# Designing an antibody Fv against a viral KTSC domain-containing protein

The target is a viral KTSC domain-containing protein: MNKQEILNEFRKKQYFAFSFQKADGSVRYALGTNDNEYISKYWNPSKEGGYEEPEDVVRYFDVDANAWRSFRVDRFISMEPY

The starting Fv, numbered sequentially along each chain: VH: QVQLQQSGADLVRPGASVKLSCTASGFDLTTANMHWVKQRPEQGLEWIGRIIVQLNLPKYAPKFQDKATLTADTSSNTAYLQLSSLTSEDTAVYYCGRPTEQSSWGQGTTLTVSS VL: DIVMTQSQKLMSTSVGDRVSITCKASQIVDDELAWYQQKPGQSPKPLIYLASNRHTGVPDRFTGSGSGTDFTLTINNVQSDDLADYFCLQNYDTPLTFGAGTKLELK

In silico complex, binder last:
């Protein structure tokens, strides 16, 4: 999948699960959110300023970390049930 | 002031179950991922699991999958760890806490399992 | 599981010294590494989060450094109140895992 296809999948739900391959070859299962009310409890956009996301990376808000995390587009595996 | 107040020490017999509590003050439990940790002198610190309170969504370390149950009651601002089928291996101090930037940990609950 | 290794189990030091405690992860944990201090009969006290940020109230003689897999807690100008167990925790991937600890004692 390309980056836009992944982002379109993430935006289908407020909470979404997915898997990707880490640099060491292991599979990580992650749970993310697009819920701005949830995100605002842990992150203030005016505090961090602008972010230019590299084309080969996807950034998402991880609900286990309660922080922004990222993964490489070419290591995305699939959407997952949660 | 942020505080996690844990239930008092408990002495139980093998085979029983116990429910340990962790009450938050100074923050709303729904903003927390509450973690539970077991500490034994020779085995160190072991992560039991966490519950994402907003989602009522627990996750467990594999070795605790059939031992522990994590719940939360948002109306009393209290998280719970239930341990079942107790054995002497469950004798430990148990901590609740948040391991991130807003790190806070309870004072610990000593559980003794003895015949 | 990500194994966190603290190769130094016991370190002897003197007041005023500089001490470095190491922690190595078996997999990349980026900066999701915390340091804790624990004294007998007490709960763990948070020192460092995200590898290098001091928690509120932690003296500036405690510094954390490293990223990826190799991390260091440095204590400058060691005080007698710093004699404790120190351990790392990775919060990058579940299960969260702890180092076995490094005990700091006086010579």
């Amino acid at each position: 999948m390309n980056k836009q296809e992944i982002l379109n999948e993430f935006r289908k739900k407020q909470y979404f699960a997915f898997s990707f391959q880490k640099a060491d070859g292991s599979v990580r299962y992650a749970l993310g959110t697009n819920d701005n009310e949830y995100i605002s409890k842990y992150w203030n956009p005016s505090k961090e300023g602008g972010y230019e996301e590299p084309e080969d990376v996807v950034r998402y808000f991880d609900v286990d970390a309660n922080a922004w995390r990222s993964f490489r587009v070419d290591r995305f595996i699939s959407m997952e049930p949660y | 002031q942020v505080q996690l107040q844990q239930s008092g020490a408990d002495l139980v017999r093998p085979g029983a179950s116990v429910k340990l509590s962790c009450t938050a003050s100074g923050f709303d439990l729904t903003t927390a991922n509450m973690h539970w940790v077991k500490q034994r002198p020779e085995q160190g610190l072991e992560w039991i699991g966490r519950i994402i309170v907003q989602l009522n969504l627990p996750k467990y370390a594999p070795k605790f999958q059939d031992k522990a149950t994590l719940t939360a009651d948002t109306s009393s601002n209290t998280a719970y760890l239930q341990l079942s089928s107790l054995t002497s291996e469950d004798t430990a101090v148990y901590y609740c806490g948040r391991p991130t930037e807003q790190s806070s940990w309870g004072q610990g609950t000593t559980l003794t399992v003895s015949s | 599981d990500i194994v966190m290794t603290q190769s130094q189990k016991l370190m002897s030091t003197s007041v005023g010294d500089r001490v470095s405690i190491t922690c190595k992860a078996s997999q990349i944990v980026d900066d999701e590494l915390a340091w804790y201090q624990q004294k007998p009969g007490q709960s763990p006290k948070p020192l460092i989060y995200l590898a290098s940020n001091r928690h509120t109230g932690v003296p500036d003689r405690f510094t954390g450094s490293g990223s990826g897999t190799d991390f260091t807690l440095t204590i400058n100008n060691v005080q007698s109140d710093d004699l404790a167990d120190y351990f790392c925790l990775q919060n990058y991937d579940t299960p969260l895992t702890f180092g076995a600890g490094t005990k700091l004692e006086l010579k």

All structures and binding outcomes here are computed predictions, not laboratory measurements.

## 1. Heavy-chain T31D

What does an aspartate do at this CDR-H1 position?

Result: Predicted affinity is lower. D31 keeps threonine's backbone hydrogen bond to target Y42 and adds packing and a salt bridge with target K41. Elsewhere, light-chain Q27 loses its hydrogen bond to target K22. Burying a charge costs favorable interactions with water, and the new salt bridge may not repay that cost.

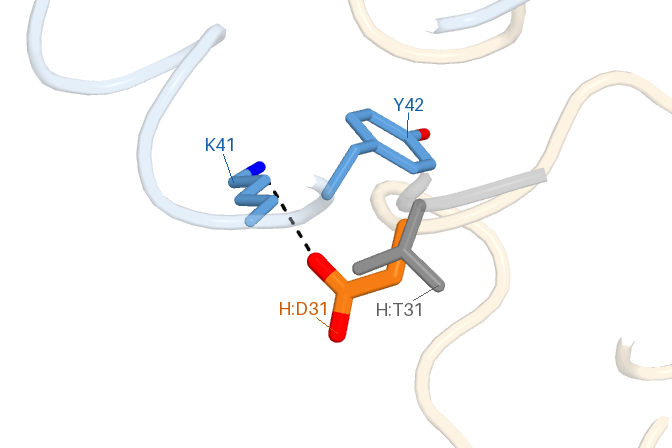
Heavy-chain T31D beside target K41 and Y42, with the old side chain gray, the new one orange and target residues blue. The close-ups each come from a single predicted structure, whose polar contacts are dashed; the discussion ignores those that don't recur across predictions.

## 2. Heavy-chain I52S

How does a small, polar serine compare with isoleucine in CDR-H2?

Result: The design has lower predicted affinity. I52 rests against target V63, which S52 only grazes. Heavy-chain K59 gains a salt bridge with target D64, but the lost hydrophobic contact appears to matter more.

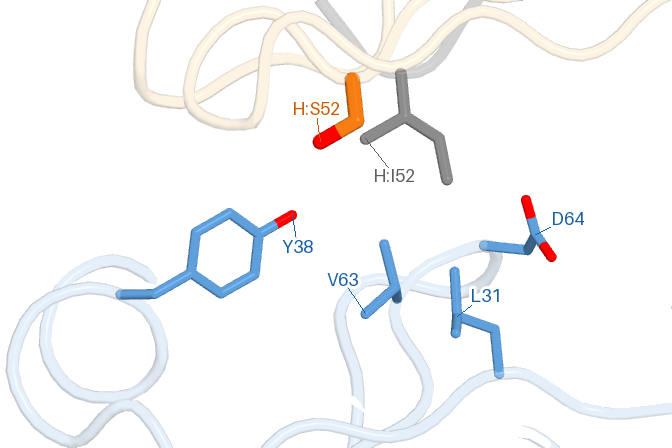
Heavy-chain I52S with target L31, Y38, V63 and D64.

## 3. Heavy-chain A32Y

What happens when this CDR-H1 alanine becomes an aromatic residue?

Result: Predicted affinity is much lower. A32 only brushes target Y42, whereas Y32 presses against target K41 and Y42. Heavy-chain Q102 gains a hydrogen bond to the K41 backbone, while heavy-chain Q54 loses its own bond to K41. The ring may crowd this target helix, so added contact need not mean a better fit.

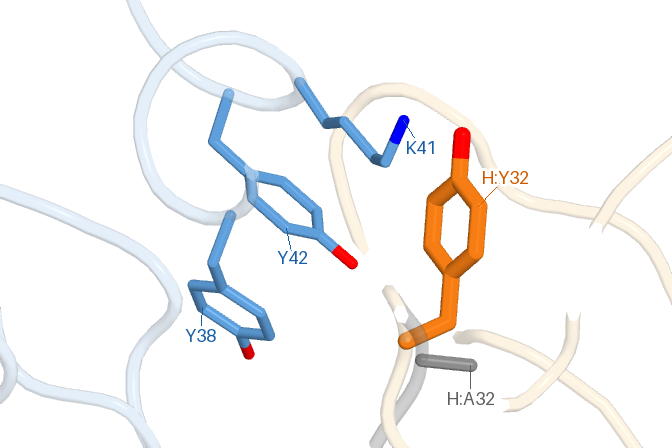
Heavy-chain A32Y with target Y38, K41 and Y42, the old binder laid onto the new pose.

## 4. Light-chain D93G

What follows from removing this CDR-L3 side chain?

Result: Predicted affinity is far lower. D93 forms salt bridges with target K22 and R28 and lies against R28. With glycine, the binder cannot be placed reliably, so its contacts are unknown. The carboxylate plausibly anchors the light chain to this basic patch, though glycine may also loosen the loop.

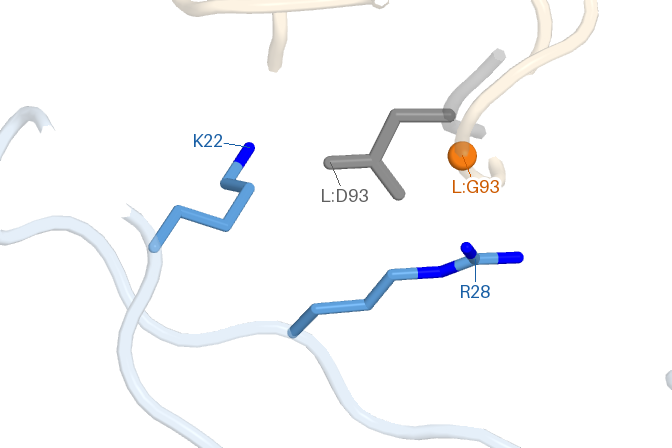
Light-chain D93G with target K22 and R28.

## 5. Light-chain Y92P

How does proline fare in place of the neighboring CDR-L3 tyrosine?

Result: Predicted affinity is higher, and Y92P is carried forward in the running best. Y92 lies against target R28 and R69 and hydrogen-bonds to them through its backbone. P92 instead settles against D64 and A65 in a target loop, and heavy-chain Q54 gains packing with target K41. Proline's ring restricts the backbone, which may hold CDR-L3 in a shape that suits this surface.

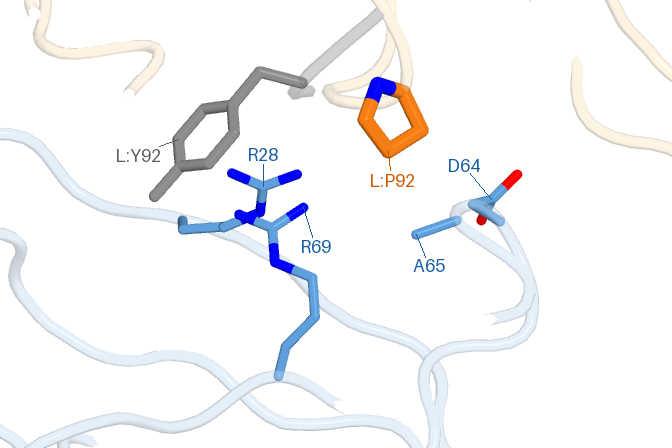
Light-chain Y92P with target R28, D64, A65 and R69, the old binder laid onto the new pose.

## 6. Heavy-chain R50Y, I52S and L55Y

What do two tyrosines and a serine do to CDR-H2?

Result: Predicted affinity is much lower than for the running best. Y50 replaces arginine's salt bridge to target D64 with a hydrogen bond and packing, and S52 loses hold of target V63. Y55 keeps leucine's contacts with target Y15 and Y38 and also touches and hydrogen-bonds to D35. Heavy-chain Q54 lets go of target K41. I52S is already unfavorable alone, but each edit's share here is unknown.

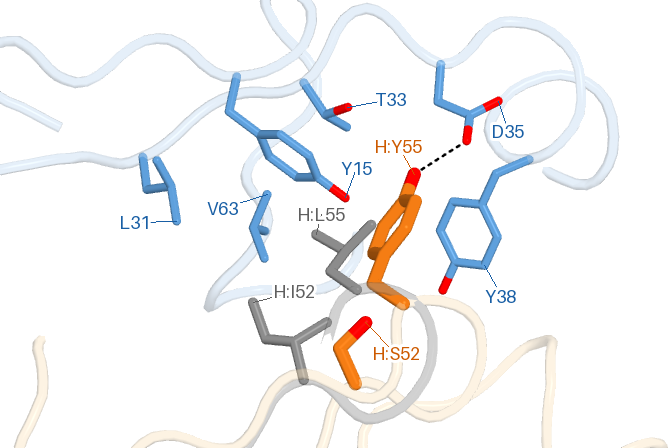
Heavy-chain L55Y and I52S with target Y15, L31, D35, Y38 and V63.

## 7. Heavy-chain T31G and T100G, light-chain E32D

What comes of shortening side chains in CDR-H1, CDR-H3 and CDR-L1 together?

Result: The design has higher predicted affinity and becomes the running best, with all three edits kept. G31 retains the backbone hydrogen bond to target Y42, D32 retains the salt bridge with target R69, and position 100 has no lasting target contact before or after. Heavy-chain Q102 now rests against Y42, while heavy-chain N33 and Q54 lose hydrogen bonds to target N66 and K41, respectively. The contacts do not clearly explain the gain, and no single edit can take credit.

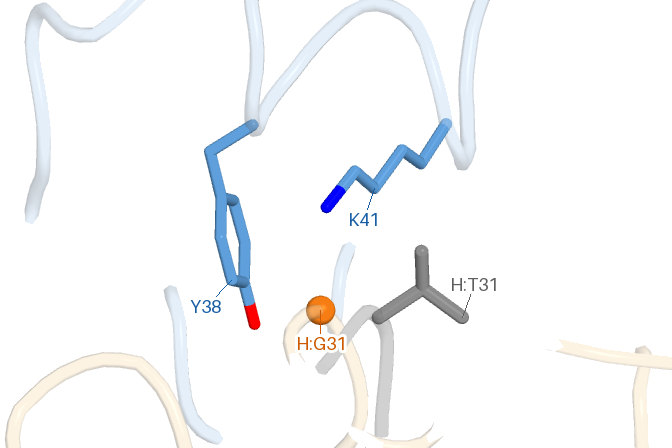
Heavy-chain T31G with target Y38 and K41, the old binder laid onto the new pose.

## 8. Heavy-chain L55A

What changes when this CDR-H2 leucine is trimmed to alanine?

Result: Predicted affinity is about the same, and the running best keeps leucine. A55 still touches target Y15. Heavy-chain I52 gains contact with target L31, and heavy-chain Q54 hydrogen-bonds to target D35 and K41, while heavy-chain Q102 leaves Y42. These adjustments may offset the smaller side chain.

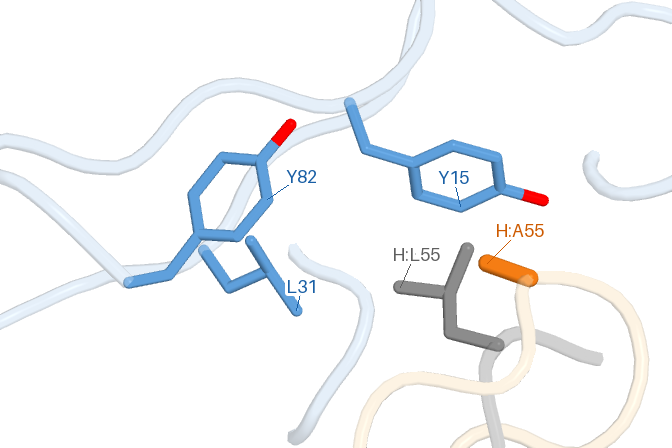
Heavy-chain L55A with target Y15, L31 and Y82.

## 9. Heavy-chain A32G, I52L and L55F

How does the design respond to a glycine in CDR-H1 and different hydrophobic shapes in CDR-H2?

Result: Predicted affinity is lower. G32 skims target Y38 and Y42, where alanine skims only Y42. L52 keeps the contact with target V63, and F55 reaches Y38 as well as Y15. No lost contact explains the outcome. Side-chain shape or added flexibility could be responsible, but the edits cannot be separated.

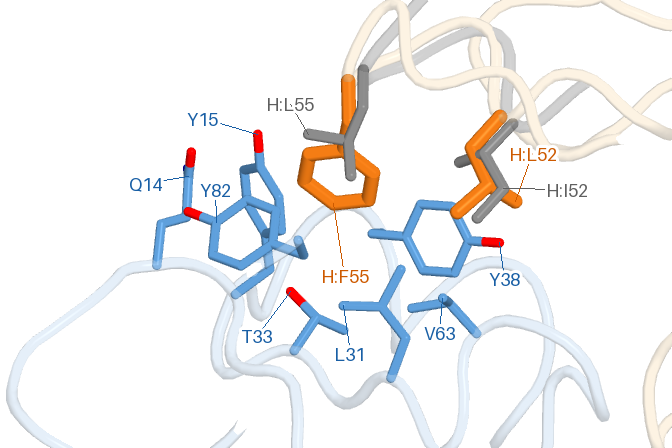
Heavy-chain L55F and I52L with target Y15, L31, Y38, V63 and Y82.

## 10. Heavy-chain T30R, I52Y and L57M

What is the effect of longer side chains across CDR-H1 and CDR-H2?

Result: The combination has far lower predicted affinity. T30 grazes target K41, but R30 finds no stable partner. Y52 extends beyond target V63 to Y38 and Y15, hydrogen-bonding to the latter, and M57 adds target L31 to leucine's contact with Y82. Meanwhile, heavy-chain Q54 loses its packing with Y38, and light-chain I28 with target A23. The added bulk may disturb the fit of both chains.

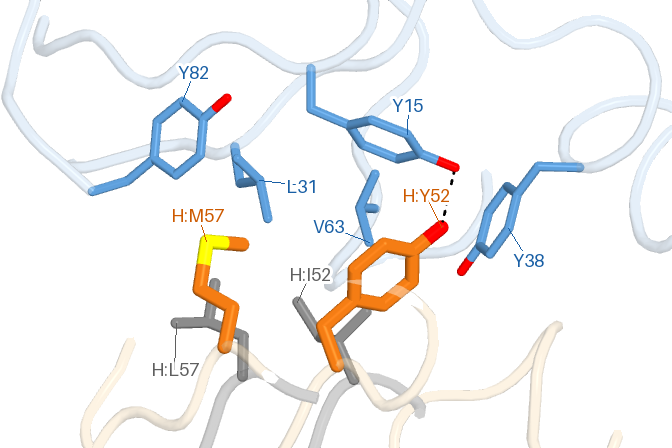
Heavy-chain I52Y and L57M with target Y15, L31, Y38, V63 and Y82.

## 11. Heavy-chain L55Q

How does a polar amide compare with leucine here?

Result: Predicted affinity is lower with glutamine. Q55 still lies against target Y15, while heavy-chain Q54 trades packing with target Y38 for a hydrogen bond to D35. Since alanine is tolerated, polarity looks more costly here than small size, perhaps because the amide is partly shielded from water.

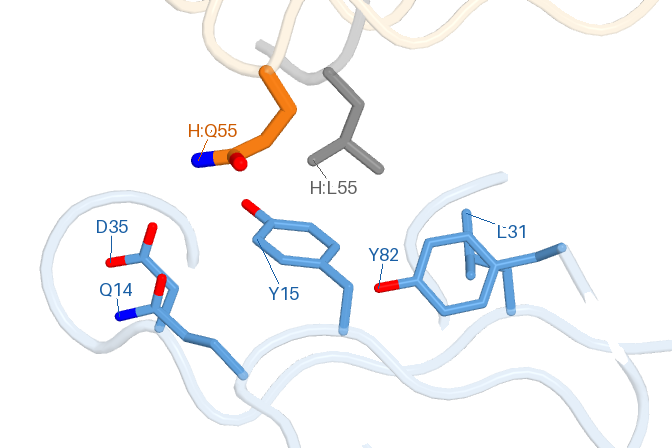
Heavy-chain L55Q with target Y15, L31, D35 and Y82.

## 12. Light-chain I28V, D32G and D93Q

What happens when an isoleucine shrinks and two aspartates become neutral in CDR-L1 and CDR-L3?

Result: Predicted affinity is much lower. In the running best, I28 lies against target A23 and D24, with backbone hydrogen bonds to K22 and D24. D32 pairs with target R69, and D93 with K22. The edited binder has no dependable placement. Losing both charges is a plausible cause, consistent with D93G, though I28V may contribute.

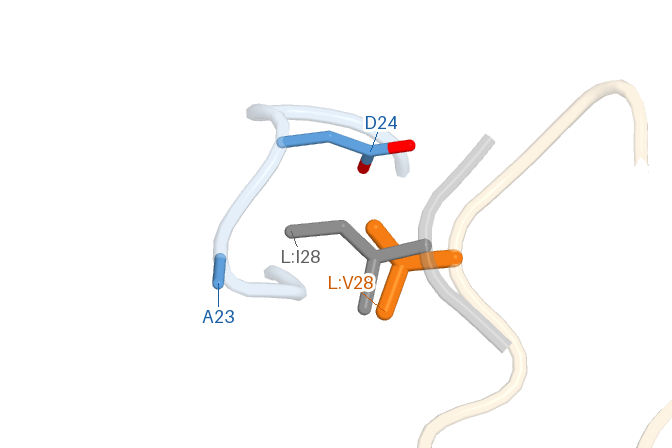
Light-chain I28V with target A23 and D24.

## 13. Light-chain P92N

What does asparagine do in place of the CDR-L3 proline?

Result: Predicted affinity is far lower than with proline. N92 gives up the packing with target D64 and A65 and makes backbone hydrogen bonds to R28 and R69, as tyrosine does. The binder shifts. It gains some contacts, including a salt bridge from heavy-chain K59 to D64, but heavy-chain G31 and Q102 lose target Y42 and heavy-chain Q54 loses Y38. This supports the idea that proline helps position the whole Fv.

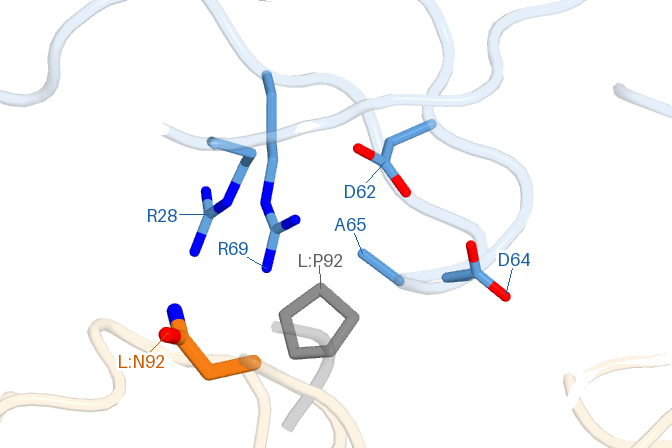
Light-chain P92N with target R28, D64, A65 and R69.

## 14. Heavy-chain L55I

What difference does exchanging leucine for its isomer make?

Result: Predicted affinity is higher, and L55I joins the running best. Both residues rest against target Y15, so the contacts alone do not explain the gain. Isoleucine stays nonpolar but branches closer to the backbone, which may fit the aromatic ring better or steady CDR-H2.

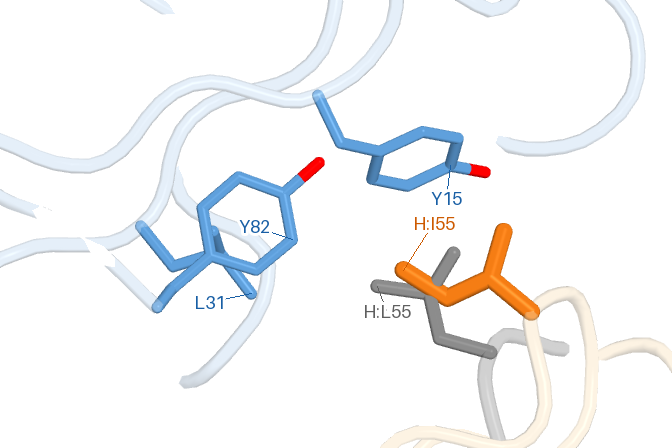
Heavy-chain L55I with target Y15, L31 and Y82.

## 15. Light-chain I28P

How does proline fare in CDR-L1?

Result: This design has lower predicted affinity. I28's backbone hydrogen bonds to target K22 and D24 disappear, along with its packing against A23 and D24. Light-chain Q27 also loses target K22 and S26. Proline has no backbone NH to donate and restricts loop shape, either of which could break this pairing.

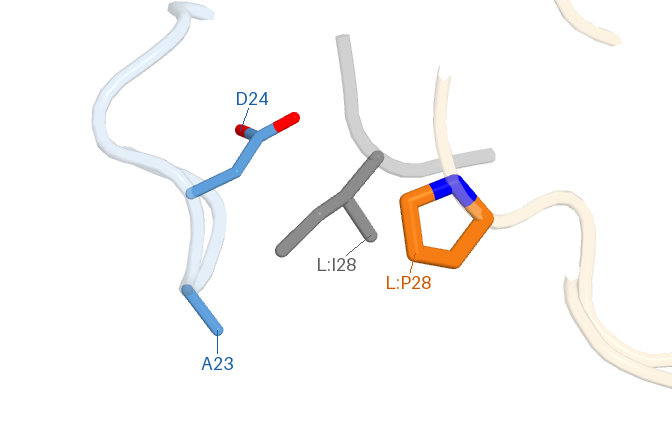
Light-chain I28P with target A23 and D24.

## 16. Heavy-chain G31D and L57I, light-chain N91Q

What does aspartate at position 31 do alongside conservative edits in CDR-H2 and CDR-L3?

Result: Predicted affinity is much lower. D31 again forms a salt bridge with target K41 and keeps the backbone bond to Y42. I57 preserves the contact with target Y82, and Q91 loses asparagine's faint touch on D64. Light-chain P92 gains contact with target R69, but heavy-chain Q54 leaves Y38. The outcome agrees with T31D, although the other edits may share responsibility.

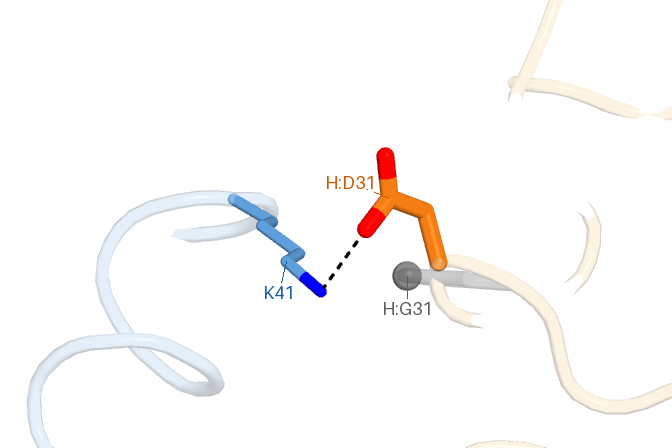
Heavy-chain G31D with target K41.

## 17. Heavy-chain G31R

What about a positive charge at the same position?

Result: With arginine, predicted affinity is far lower. R31 forms salt bridges with target D35 and E37, but glycine's backbone hydrogen bond to Y42 is gone. Heavy-chain I52 and Q54 gain contacts with target Y15, while heavy-chain N33 and Q54 lose Y38. Both charges fare poorly here despite finding partners, suggesting that a small, neutral residue lets CDR-H1 sit better against the helix.

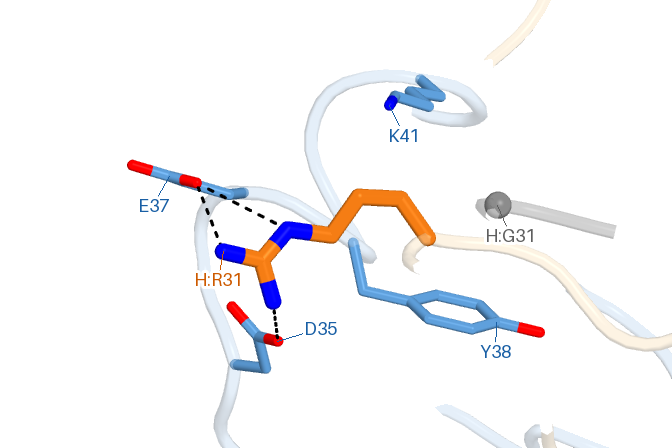
Heavy-chain G31R with target D35, E37, Y38 and K41.

## 18. Heavy-chain Q102N

What happens when this CDR-H3 amide is shortened by one carbon?

Result: Predicted affinity is essentially unchanged, and the running best keeps glutamine. Q102 leans against target Y42, whereas N102 makes no persistent target contact. That packing therefore seems to contribute little.

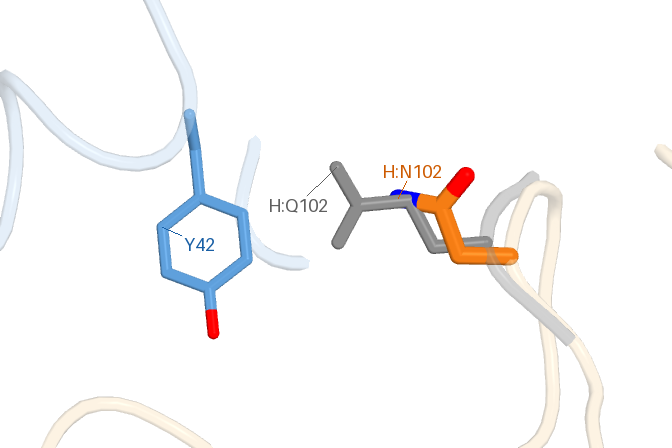
Heavy-chain Q102N with target Y42.

## The overall best and what this target wants

Design 14 is the overall best, combining heavy-chain T31G, L55I and T100G with light-chain E32D and Y92P. Its predicted affinity is far higher than that of the starting design, and its interface is modelled with confidence.

Its sequence: VH: QVQLQQSGADLVRPGASVKLSCTASGFDLTGANMHWVKQRPEQGLEWIGRIIVQINLPKYAPKFQDKATLTADTSSNTAYLQLSSLTSEDTAVYYCGRPGEQSSWGQGTTLTVSS VL: DIVMTQSQKLMSTSVGDRVSITCKASQIVDDDLAWYQQKPGQSPKPLIYLASNRHTGVPDRFTGSGSGTDFTLTINNVQSDDLADYFCLQNPDTPLTFGAGTKLELK

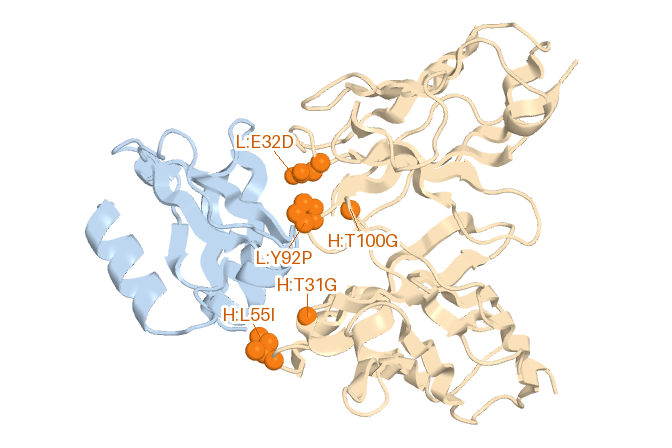
The whole final complex, target pale blue and binder pale orange, with side chains that differ from the start shown as orange spheres.

On the light chain, the predictions favor acidic residues facing the target's basic side chains: D93 at K22 and R28, and D32 at R69. They favor proline at position 92, against target D64 and A65, but isoleucine over proline at position 28, where the backbone pairs with target K22 and D24.

On the heavy chain, they favor aliphatic side chains in CDR-H2, with I52 against target V63 and I55 against Y15. The best design also places L57 against target Y82, R50 in a salt bridge with D64, and N33 and Q54 against Y38, though none of these is tested alone. Beside the target helix bearing Y38, K41 and Y42, small neutral residues at positions 31 and 32 fare best.

The predictions disfavor a charge at heavy-chain 31, an aromatic ring at heavy-chain 32, the polar replacements tried at heavy-chain 52 and 55, and removal of the light-chain D93 carboxylate. They favor preserving the fit of both chains over adding a salt bridge or a larger side chain that disturbs it.